Side-chain changes in an antibody Fv against a polyhydroxyalkanoic acid synthase

A tyrosine near the target's C-terminus sat in the middle of this site, surrounded by loops from both antibody chains and flanked by acidic helical surface. The target was a bacterial polyhydroxyalkanoic acid synthase, possibly just one domain of it. All structures and binding changes were computed, and none was checked by experiment.

Target: MAGFRVSKPYTMPVEELREAAQGLAATLEQQHGVKARWQGDSVRIKGAGVDGELSFEGGVVDVSVRLGLLASAFKGVLENEVRRYLDEYIT

Starting Fv: VH: QVQLVQSGAEVKKPGASVKVSCKASGYSFTSYIMHWVRQAPGQGLEWMGRIKPYNGDTKYAPRLQDRVTMTRDTSTSTVYMELSSLRSEDTAVYYCASGNLSLNYWGQGTTVTVSS VL: DVVMTQSPLSLPVTLGQPASISCKSSQSLLDFFVFTFLNWFQQRPGQSPRRLIYQISNRAPGVPDRFSGSGSGTDFTLKISRVEAEDVGVYYCLQNRDGLFLFGQGTRLEIK

Computed backbone of the complex, before any changes:
Amino acid sequence: MAGFRVSKPYTMPVEELREAAQGLAATLEQQHGVKARWQGDSVRIKGAGVDGELSFEGGVVDVSVRLGLLASAFKGVLENEVRRYLDEYIT
Amino acid sequence: QVQLVQSGAEVKKPGASVKVSCKASGYSFTSYIMHWVRQAPGQGLEWMGRIKPYNGDTKYAPRLQDRVTMTRDTSTSTVYMELSSLRSEDTAVYYCASGNLSLNYWGQGTTVTVSS
Amino acid sequence: DVVMTQSPLSLPVTLGQPASISCKSSQSLLDFFVFTFLNWFQQRPGQSPRRLIYQISNRAPGVPDRFSGSGSGTDFTLKISRVEAEDVGVYYCLQNRDGLFLFGQGTRLEIK
Repeated sequence: MAGFRVSKPYTMPVEELREAAQGLAATLEQQHGVKARWQGDSVRIKGAGVDGELSFEGGVVDVSVRLGLLASAFKGVLENEVRRYLDEYIT
Repeated sequence: QVQLVQSGAEVKKPGASVKVSCKASGYSFTSYIMHWVRQAPGQGLEWMGRIKPYNGDTKYAPRLQDRVTMTRDTSTSTVYMELSSLRSEDTAVYYCASGNLSLNYWGQGTTVTVSS
Repeated sequence: DVVMTQSPLSLPVTLGQPASISCKSSQSLLDFFVFTFLNWFQQRPGQSPRRLIYQISNRAPGVPDRFSGSGSGTDFTLKISRVEAEDVGVYYCLQNRDGLFLFGQGTRLEIK
């Protein structure tokens, strides 16, 4: 099963991290046709062959994604998008 | 009680350089991205660029990239913006602002006047 | 080059009445593989700007609920449901596109 996991430690305040997580989730909804659902300090992302979770417990942003057969062709691009986002905005 | 406190007003002649400082307090200095924004008299806001304090990485507005340099000193929690080859149209209030996706906290502004 | 265009540039409003400010991007905020966010700022006379709205529609902490944001693609709107005297100032939209920031030219709100 195709998928990826990306993580980054953070020291930014949790309120600002929630804004950043909202931004990533919203971008994934818009660009990849998925739905994001918040559950406390985690976001479940489903749809279009994507099943993912974004969480930020314990001082680490953790993005875990599993991809169905057709969506797996986009694994490299999606993983790169997530890494660019974390690199640019998570501090 | 995040605070961004900027250096005082400057008067410069055309062709000179100016260096404005912005000291951060009330948060961990390396936790936020720092931006510079200027506003000419009676004009709108112009984003100049940003620096990441933890590693010094910079990104500049294309219009200014040849003349602007941003640096930081982590030991004093201070960022600096230097603008070279000043022209009269560089007369403005210069703001620092911190934030990652947006500009969450703003300094008080530093007036820079360029006149002959 | 991306351009952010606000309208109107000057907005006289009767106290207590609604106000609406438009911001249009020359390039869609829905571009694939580019992270793009739309924000709104207020600058009261003689003060530094402050954040009102982030990510199109979310109010920043401490911002009254009479402020709201909406839009998608290229077209975005800031609304004030009932203008108060303290709302006088200049309003800016701001695009964040993969860490490059670009302001609209501003809309001056005045009480007439």

Binder residues are marked HC (heavy chain) or LC (light chain) and numbered sequentially along each chain, without an antibody numbering scheme. Unmarked residues, such as that central Tyr89, are the target's. Each step modified the incumbent, the best design so far, and was compared with it.

The first step changed HC Ser31 to His in CDR-H1 and LC Phe37 to Ile in CDR-L1. The serine hydrogen-bonded to Thr11 and, through its backbone, Thr91, while the phenylalanine lay against Tyr85 and Tyr89. Predicted affinity was about the same. Histidine kept the backbone bonds and leaned on Thr11 and Met12, and isoleucine held Tyr89 but lost Tyr85, so gains and losses may have cancelled.

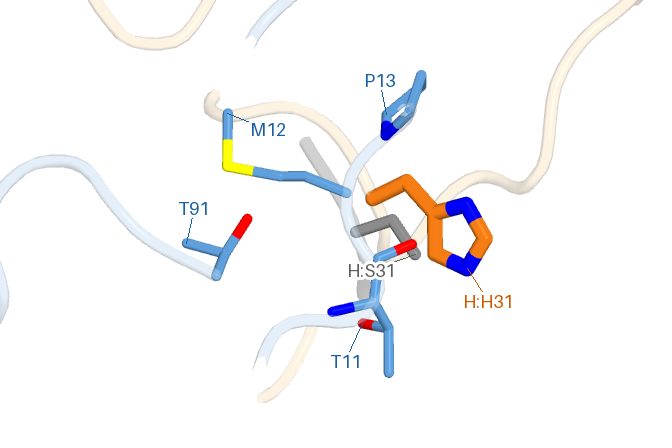
HC Ser31 to His beside Thr11, Met12, Pro13 and Thr91, with the old side chain gray, the new one orange and target residues blue. Each close-up shows one of several predicted models, with close polar atoms joined by dashes; only those that persist from model to model count as bonds in the text.

Next came LC Phe32 to Trp, at a CDR-L1 position that only grazed Gln31. No real change in binding was predicted. The larger ring reached His32 and Ala48, apparently without net benefit.

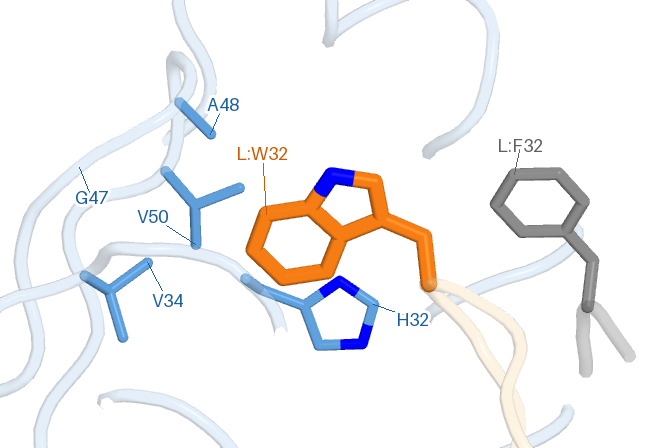
LC Phe32 to Trp near His32, Gly47 and Ala48, with the old binder overlaid on the new pose.

Step three changed LC Val34 to Ile in the same loop, where valine brushed Arg84. Predicted affinity held level. Isoleucine merely skimmed Glu81, so its extra carbon probably buried little.

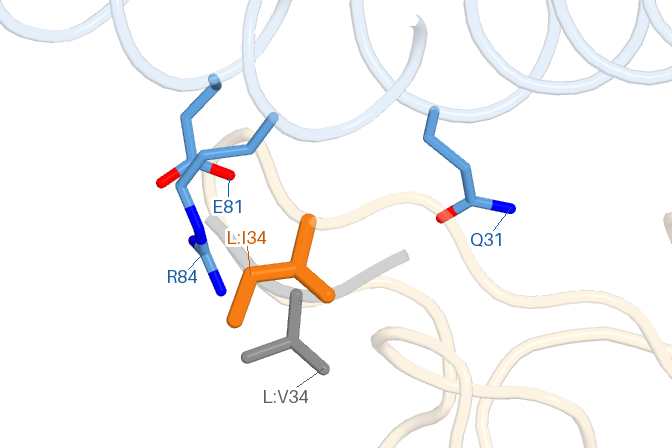
LC Val34 to Ile near Gln31, Glu81 and Arg84.

Step four paired LC Phe33 to Arg with LC Asp98 to Lys in CDR-L3. The ring had rested on Val77 and Glu81, and the aspartate formed a salt bridge with Arg84. The pair was predicted to leave binding much as it was. The new arginine made a backbone hydrogen bond to Arg84, and the lysine lay against that same residue. The lost salt bridge was perhaps too exposed to be worth much.

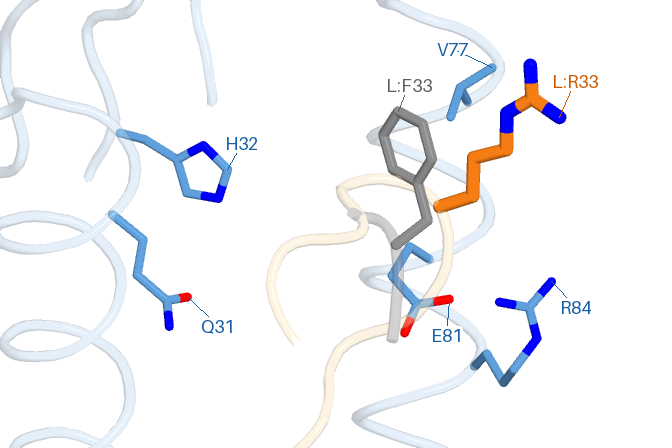
LC Phe33 to Arg among Gln31, Val77, Glu81 and Arg84.

In step five, LC Leu30 to Pro in CDR-L1 accompanied LC Asn58 to Arg in CDR-L2. Neither original residue touched the target consistently. Predicted affinity hardly moved. Proline grazed Gln31, and arginine lay along Gln22 and hydrogen-bonded to it. Such a peripheral bond may simply replace one with water.

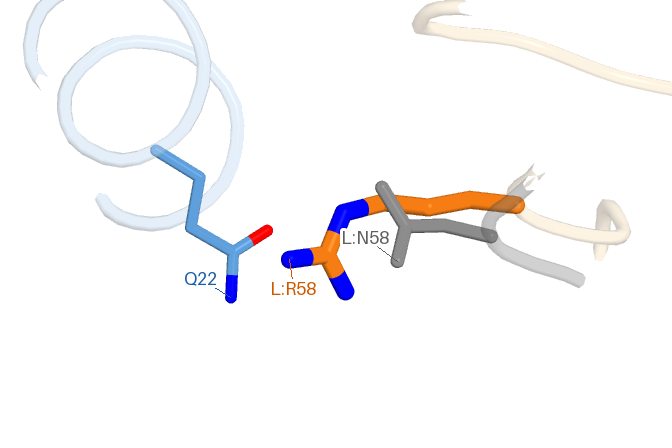
LC Asn58 to Arg beside Gln22.

Step six combined LC Leu30 to His with LC Asn96 to Leu in CDR-L3, where asparagine both rested on Tyr89 and hydrogen-bonded to it. This variant was expected to bind about as well as the incumbent. Histidine brushed Thr27 and Gln31. The new leucine kept the Tyr89 packing, which may have made up for the missing bond.

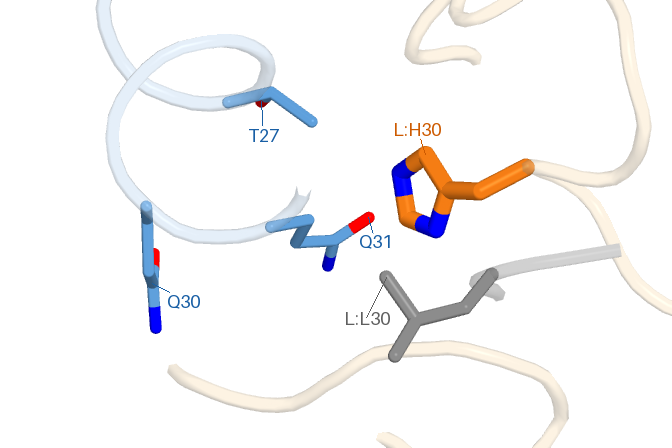
LC Leu30 to His near Thr27, Gln30 and Gln31.

Step seven changed LC Phe35 to Glu, removing a CDR-L1 ring that touched Leu24, Glu81 and Tyr85. Binding was predicted to be essentially unchanged. Glutamate found no lasting partner, and LC Asp31 came close to the like-charged Glu81. However, LC Phe32 now lay against Leu78 and Glu81, suggesting that the loop compensated.

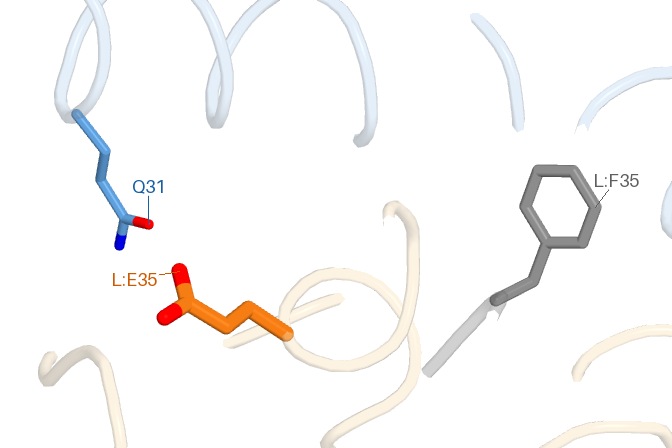
LC Phe35 to Glu with Gln31, the old binder overlaid on the new pose.

Step eight made LC Phe33 to Trp and LC Tyr54 to Asn. The former sat on Val77 and Glu81, and the latter, a framework residue, on Glu19. Predicted affinity stayed similar. Tryptophan spread across Phe74, Val77 and Leu78, while asparagine hydrogen-bonded to Glu19, possibly an even trade of packing between two places.

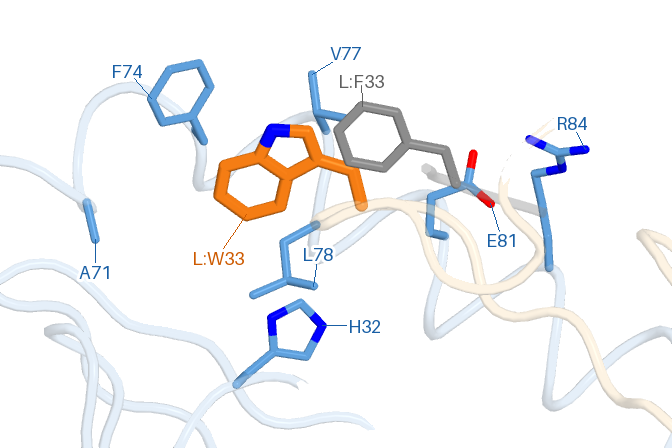
LC Phe33 to Trp near Phe74, Val77, Leu78 and Glu81.

Step nine joined LC Leu30 to Arg with LC Tyr54 to Glu, replacing the unengaged leucine and the ring on Glu19. The prediction showed no clear difference in binding. Arginine skimmed Gln31 and His32. The glutamate put a negative charge near Glu19, a repulsion that solvent may have softened.

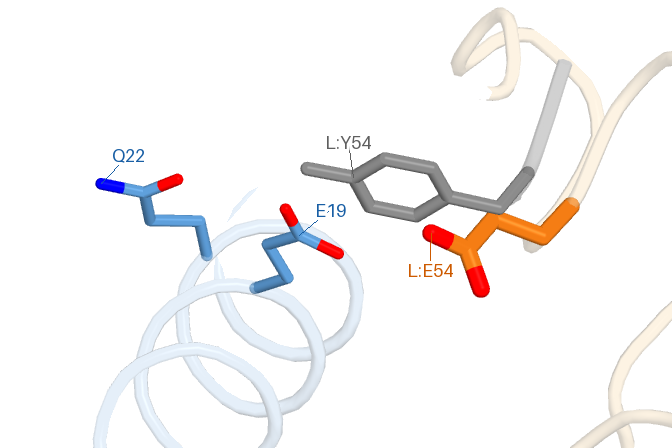
LC Tyr54 to Glu beside Glu19 and Gln22.

In step ten, HC Ser31 to Arg came with LC Tyr54 to Asp, at the positions facing Thr11 and Thr91, and Glu19, respectively. Together they were predicted to weaken binding. Arginine kept the backbone bonds and reached Pro13 but lost the bond to the Thr11 side chain, while aspartate sat near Glu19. Repulsion could have contributed, but glutamate had been tolerated there, so the bulky arginine was also a suspect.

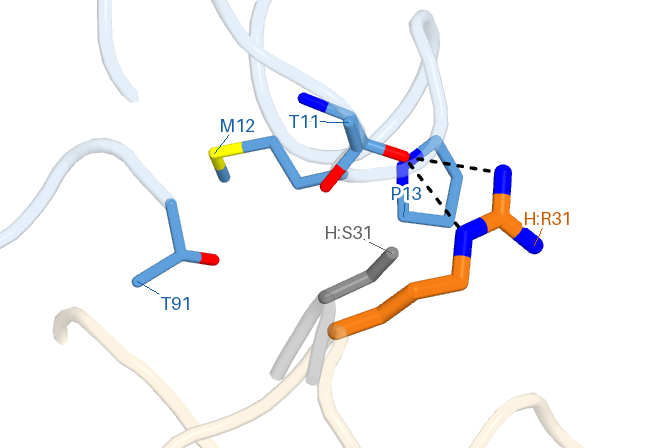
HC Ser31 to Arg beside Thr11, Met12, Pro13 and Thr91.

Step eleven changed HC Ser31 to Gly and LC Phe32 to Leu, removing the hydroxyl at Thr11 and the ring that grazed Gln31. Predicted affinity increased, and this design became the incumbent. Glycine kept only the backbone bond to Thr91, so the Thr11 bonds looked dispensable. Leucine settled against Gln31. Smaller residues may have let the loops seat better, though neither change was tested alone.

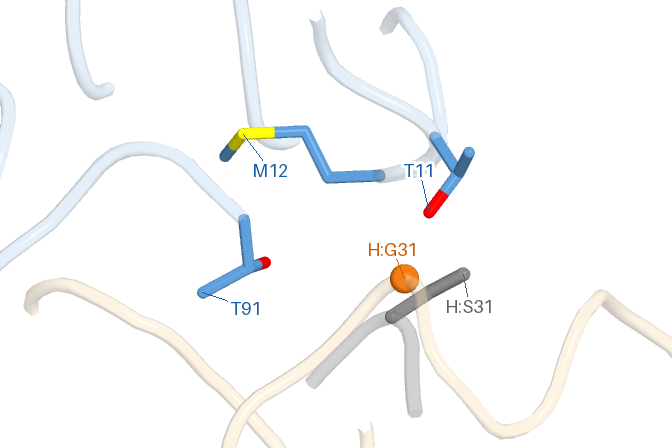
HC Ser31 to Gly near Thr11, Met12 and Thr91.

Step twelve introduced HC Asn104 to Thr in CDR-H3 and LC Val34 to Thr. The asparagine hydrogen-bonded to Glu16, and the valine backbone by now bonded to Gln31. The result was expected to be a stronger binder, and both changes were carried forward. The threonines preserved those bonds, and HC Lys52 gained a salt bridge to Glu88. That bridge may have helped, but the local contacts did not explain the gain.

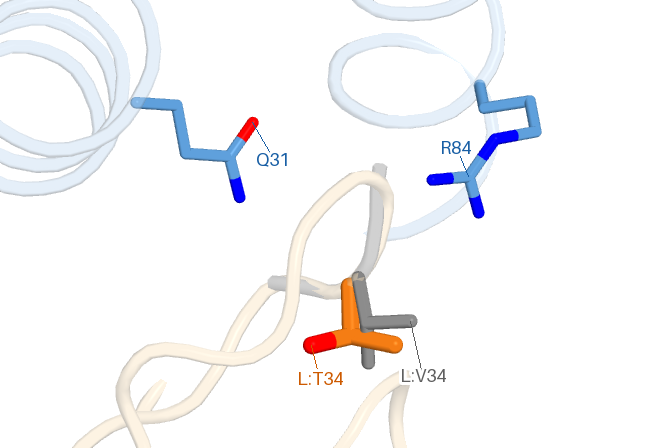
LC Val34 to Thr near Gln31 and Arg84.

Step thirteen changed HC Arg50 to His and HC Lys52 to Arg in CDR-H2. Both original residues formed salt bridges with Glu88, and the lysine also bonded to the backbone of Asp87 and Glu88. Predicted affinity decreased sharply. Histidine scarcely reached Glu88, while the new arginine kept a bridge but lost Asp87. The pose shifted, separating HC Thr104 from Glu16 and LC Leu32 from Gln31. A short, mostly neutral histidine was probably a poor substitute beside this carboxylate, although either change could have been responsible.

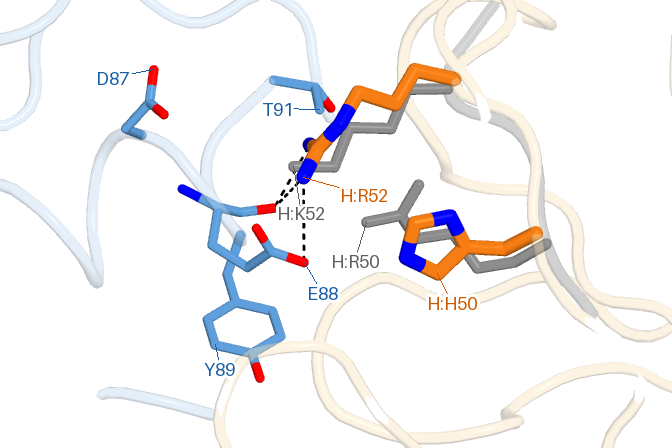
HC Arg50 to His and HC Lys52 to Arg near Asp87, Glu88, Tyr89 and Thr91.

Step fourteen changed HC Tyr32 to Leu alone, at a CDR-H1 position lying against Pro13 and Glu16. It was predicted to improve binding and joined the incumbent. Leucine kept both partners, although HC Ile33 lost its packing on Thr91 and LC Asn96 its packing on Tyr89. A compact aliphatic side chain may have suited the space beside the proline better than a ring did.

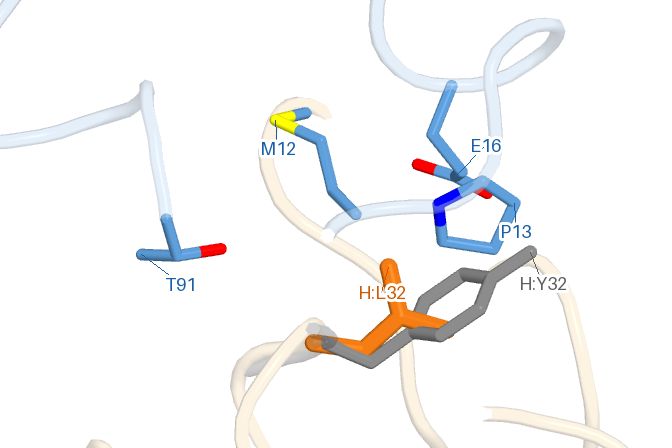
HC Tyr32 to Leu among Met12, Pro13, Glu16 and Thr91.

Step fifteen paired HC Asn100 to Asp in CDR-H3 with LC Phe35 to Tyr. The asparagine touched Met12 and hydrogen-bonded to Glu16, Thr91 and the Tyr89 backbone, while the ring now contacted Thr27, Glu81, Arg84 and Tyr85. Predicted affinity was lower. Tyrosine added Leu24 and a bond to the Glu81 backbone, whereas aspartate lost the bonds to Glu16 and Tyr89. Unlike asparagine, aspartate cannot normally donate a side-chain hydrogen bond to a backbone carbonyl, making it the likelier cause, though it was not isolated.

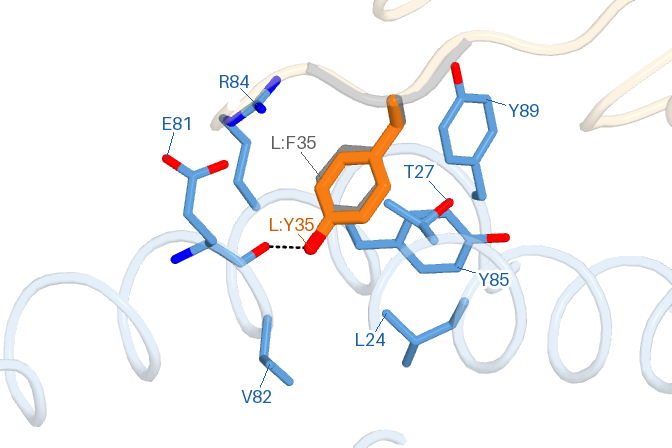
LC Phe35 to Tyr among Leu24, Thr27, Glu81, Arg84 and Tyr85.

Step sixteen changed HC Tyr54 to Asn in CDR-H2 and LC Asn96 to Asp. The ring had rested on Thr91, and the amide bonded to Tyr89. The variant was expected to be a much weaker binder. Aspartate still bonded to Tyr89, but the new asparagine lost touch with the target. The pose moved, breaking the links from HC Lys52's charge to Glu88 and from HC Thr104 to Glu16. Uncovering Thr91 or burying a charge beside Tyr89 could each have been to blame.

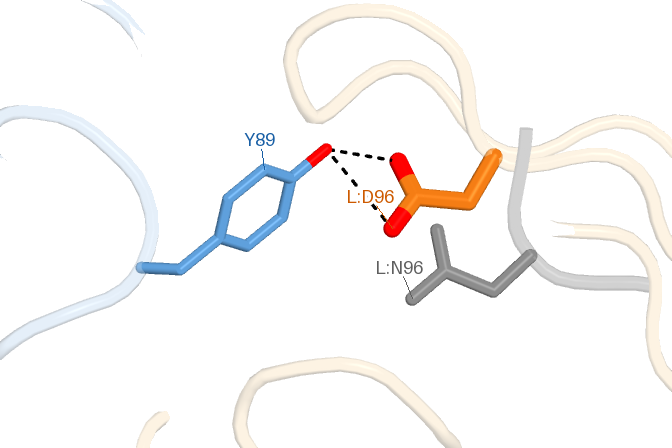
LC Asn96 to Asp beside Tyr89.

Step seventeen combined LC Phe37 to Asn with LC Asn96 to Ser, replacing a ring against Gly23, Tyr85 and Tyr89 and the amide bonded to Tyr89. This was predicted to impair binding severely. Serine kept the bond, but the new asparagine made no stable contact, and HC Lys52 lost its salt bridge. Since isoleucine had been tolerated at LC position 37, the loss of hydrophobic cover seemed the more plausible cause.

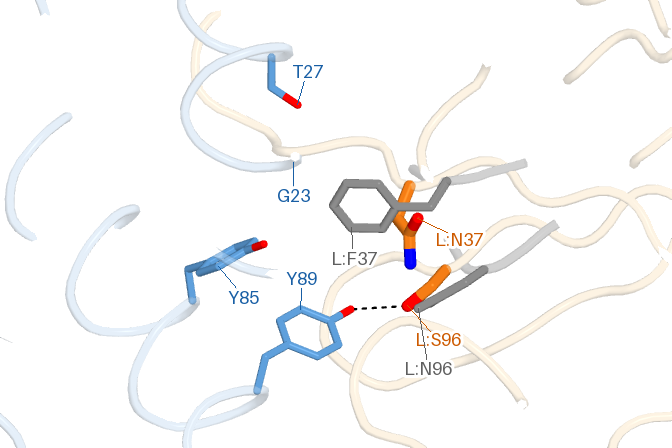
LC Phe37 to Asn and LC Asn96 to Ser near Gly23, Thr27, Tyr85 and Tyr89.

Step eighteen made LC Leu30 to Val and LC Leu32 to Pro, where the leucines now lay against Gln30 and Gln31 respectively. Predicted affinity was roughly unchanged, so the incumbent stayed. Valine retained Gln30, proline made a backbone bond to Gln31, and LC Phe33 left Val77. This loop again seemed able to exchange contacts cheaply.

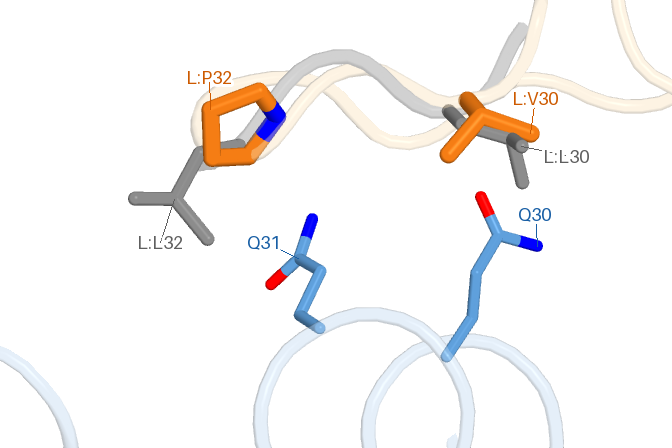
LC Leu30 to Val and LC Leu32 to Pro beside Gln30 and Gln31.

The best design was therefore the one from step fourteen, carrying HC Ser31 to Gly, HC Tyr32 to Leu, HC Asn104 to Thr, LC Phe32 to Leu and LC Val34 to Thr. Its predicted affinity was far higher than that of the start, and its interface was modelled with confidence.

Final Fv: VH: QVQLVQSGAEVKKPGASVKVSCKASGYSFTGLIMHWVRQAPGQGLEWMGRIKPYNGDTKYAPRLQDRVTMTRDTSTSTVYMELSSLRSEDTAVYYCASGNLSLTYWGQGTTVTVSS VL: DVVMTQSPLSLPVTLGQPASISCKSSQSLLDLFTFTFLNWFQQRPGQSPRRLIYQISNRAPGVPDRFSGSGSGTDFTLKISRVEAEDVGVYYCLQNRDGLFLFGQGTRLEIK

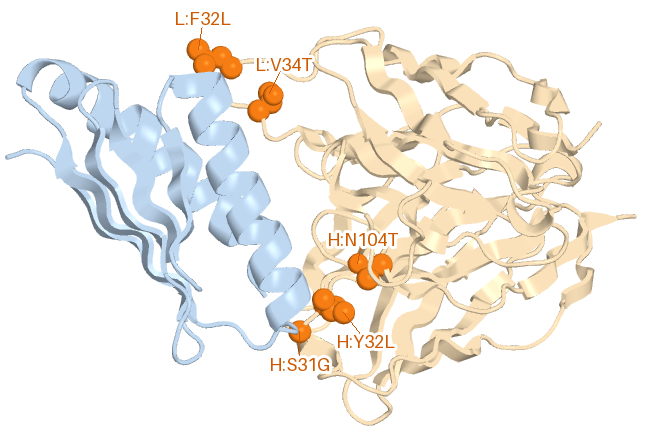
The final complex, with the target pale blue, the binder pale orange and side chains that differ from the start shown as orange spheres.

The predictions favored a firm hold on the target's C-terminal stretch. That meant long, positive side chains at HC Arg50 and HC Lys52 for Glu88, a neutral amide at HC Asn100 for the Tyr89 backbone and Thr91, and a ring at HC Tyr54 over Thr91. It also meant hydrophobic cover on Tyr89 from LC Phe37 and HC Leu101, with an uncharged neighbor at LC position 96. Support for these preferences came from paired changes, and HC Leu101 was never varied.

Around that core, the predictions favored compact residues: most clearly leucine at HC position 32 against Pro13 and Glu16, along with glycine at HC 31, threonine at HC 104 for Glu16, and leucine and threonine at LC 32 and 34 by Gln31. Extra bulk at the tip of CDR-L1 brought no predicted gain. The changes to avoid were those that loosened the hold on Glu88, stripped hydrophobic cover from Tyr89 or Thr91, or placed a carboxylate beside Tyr89.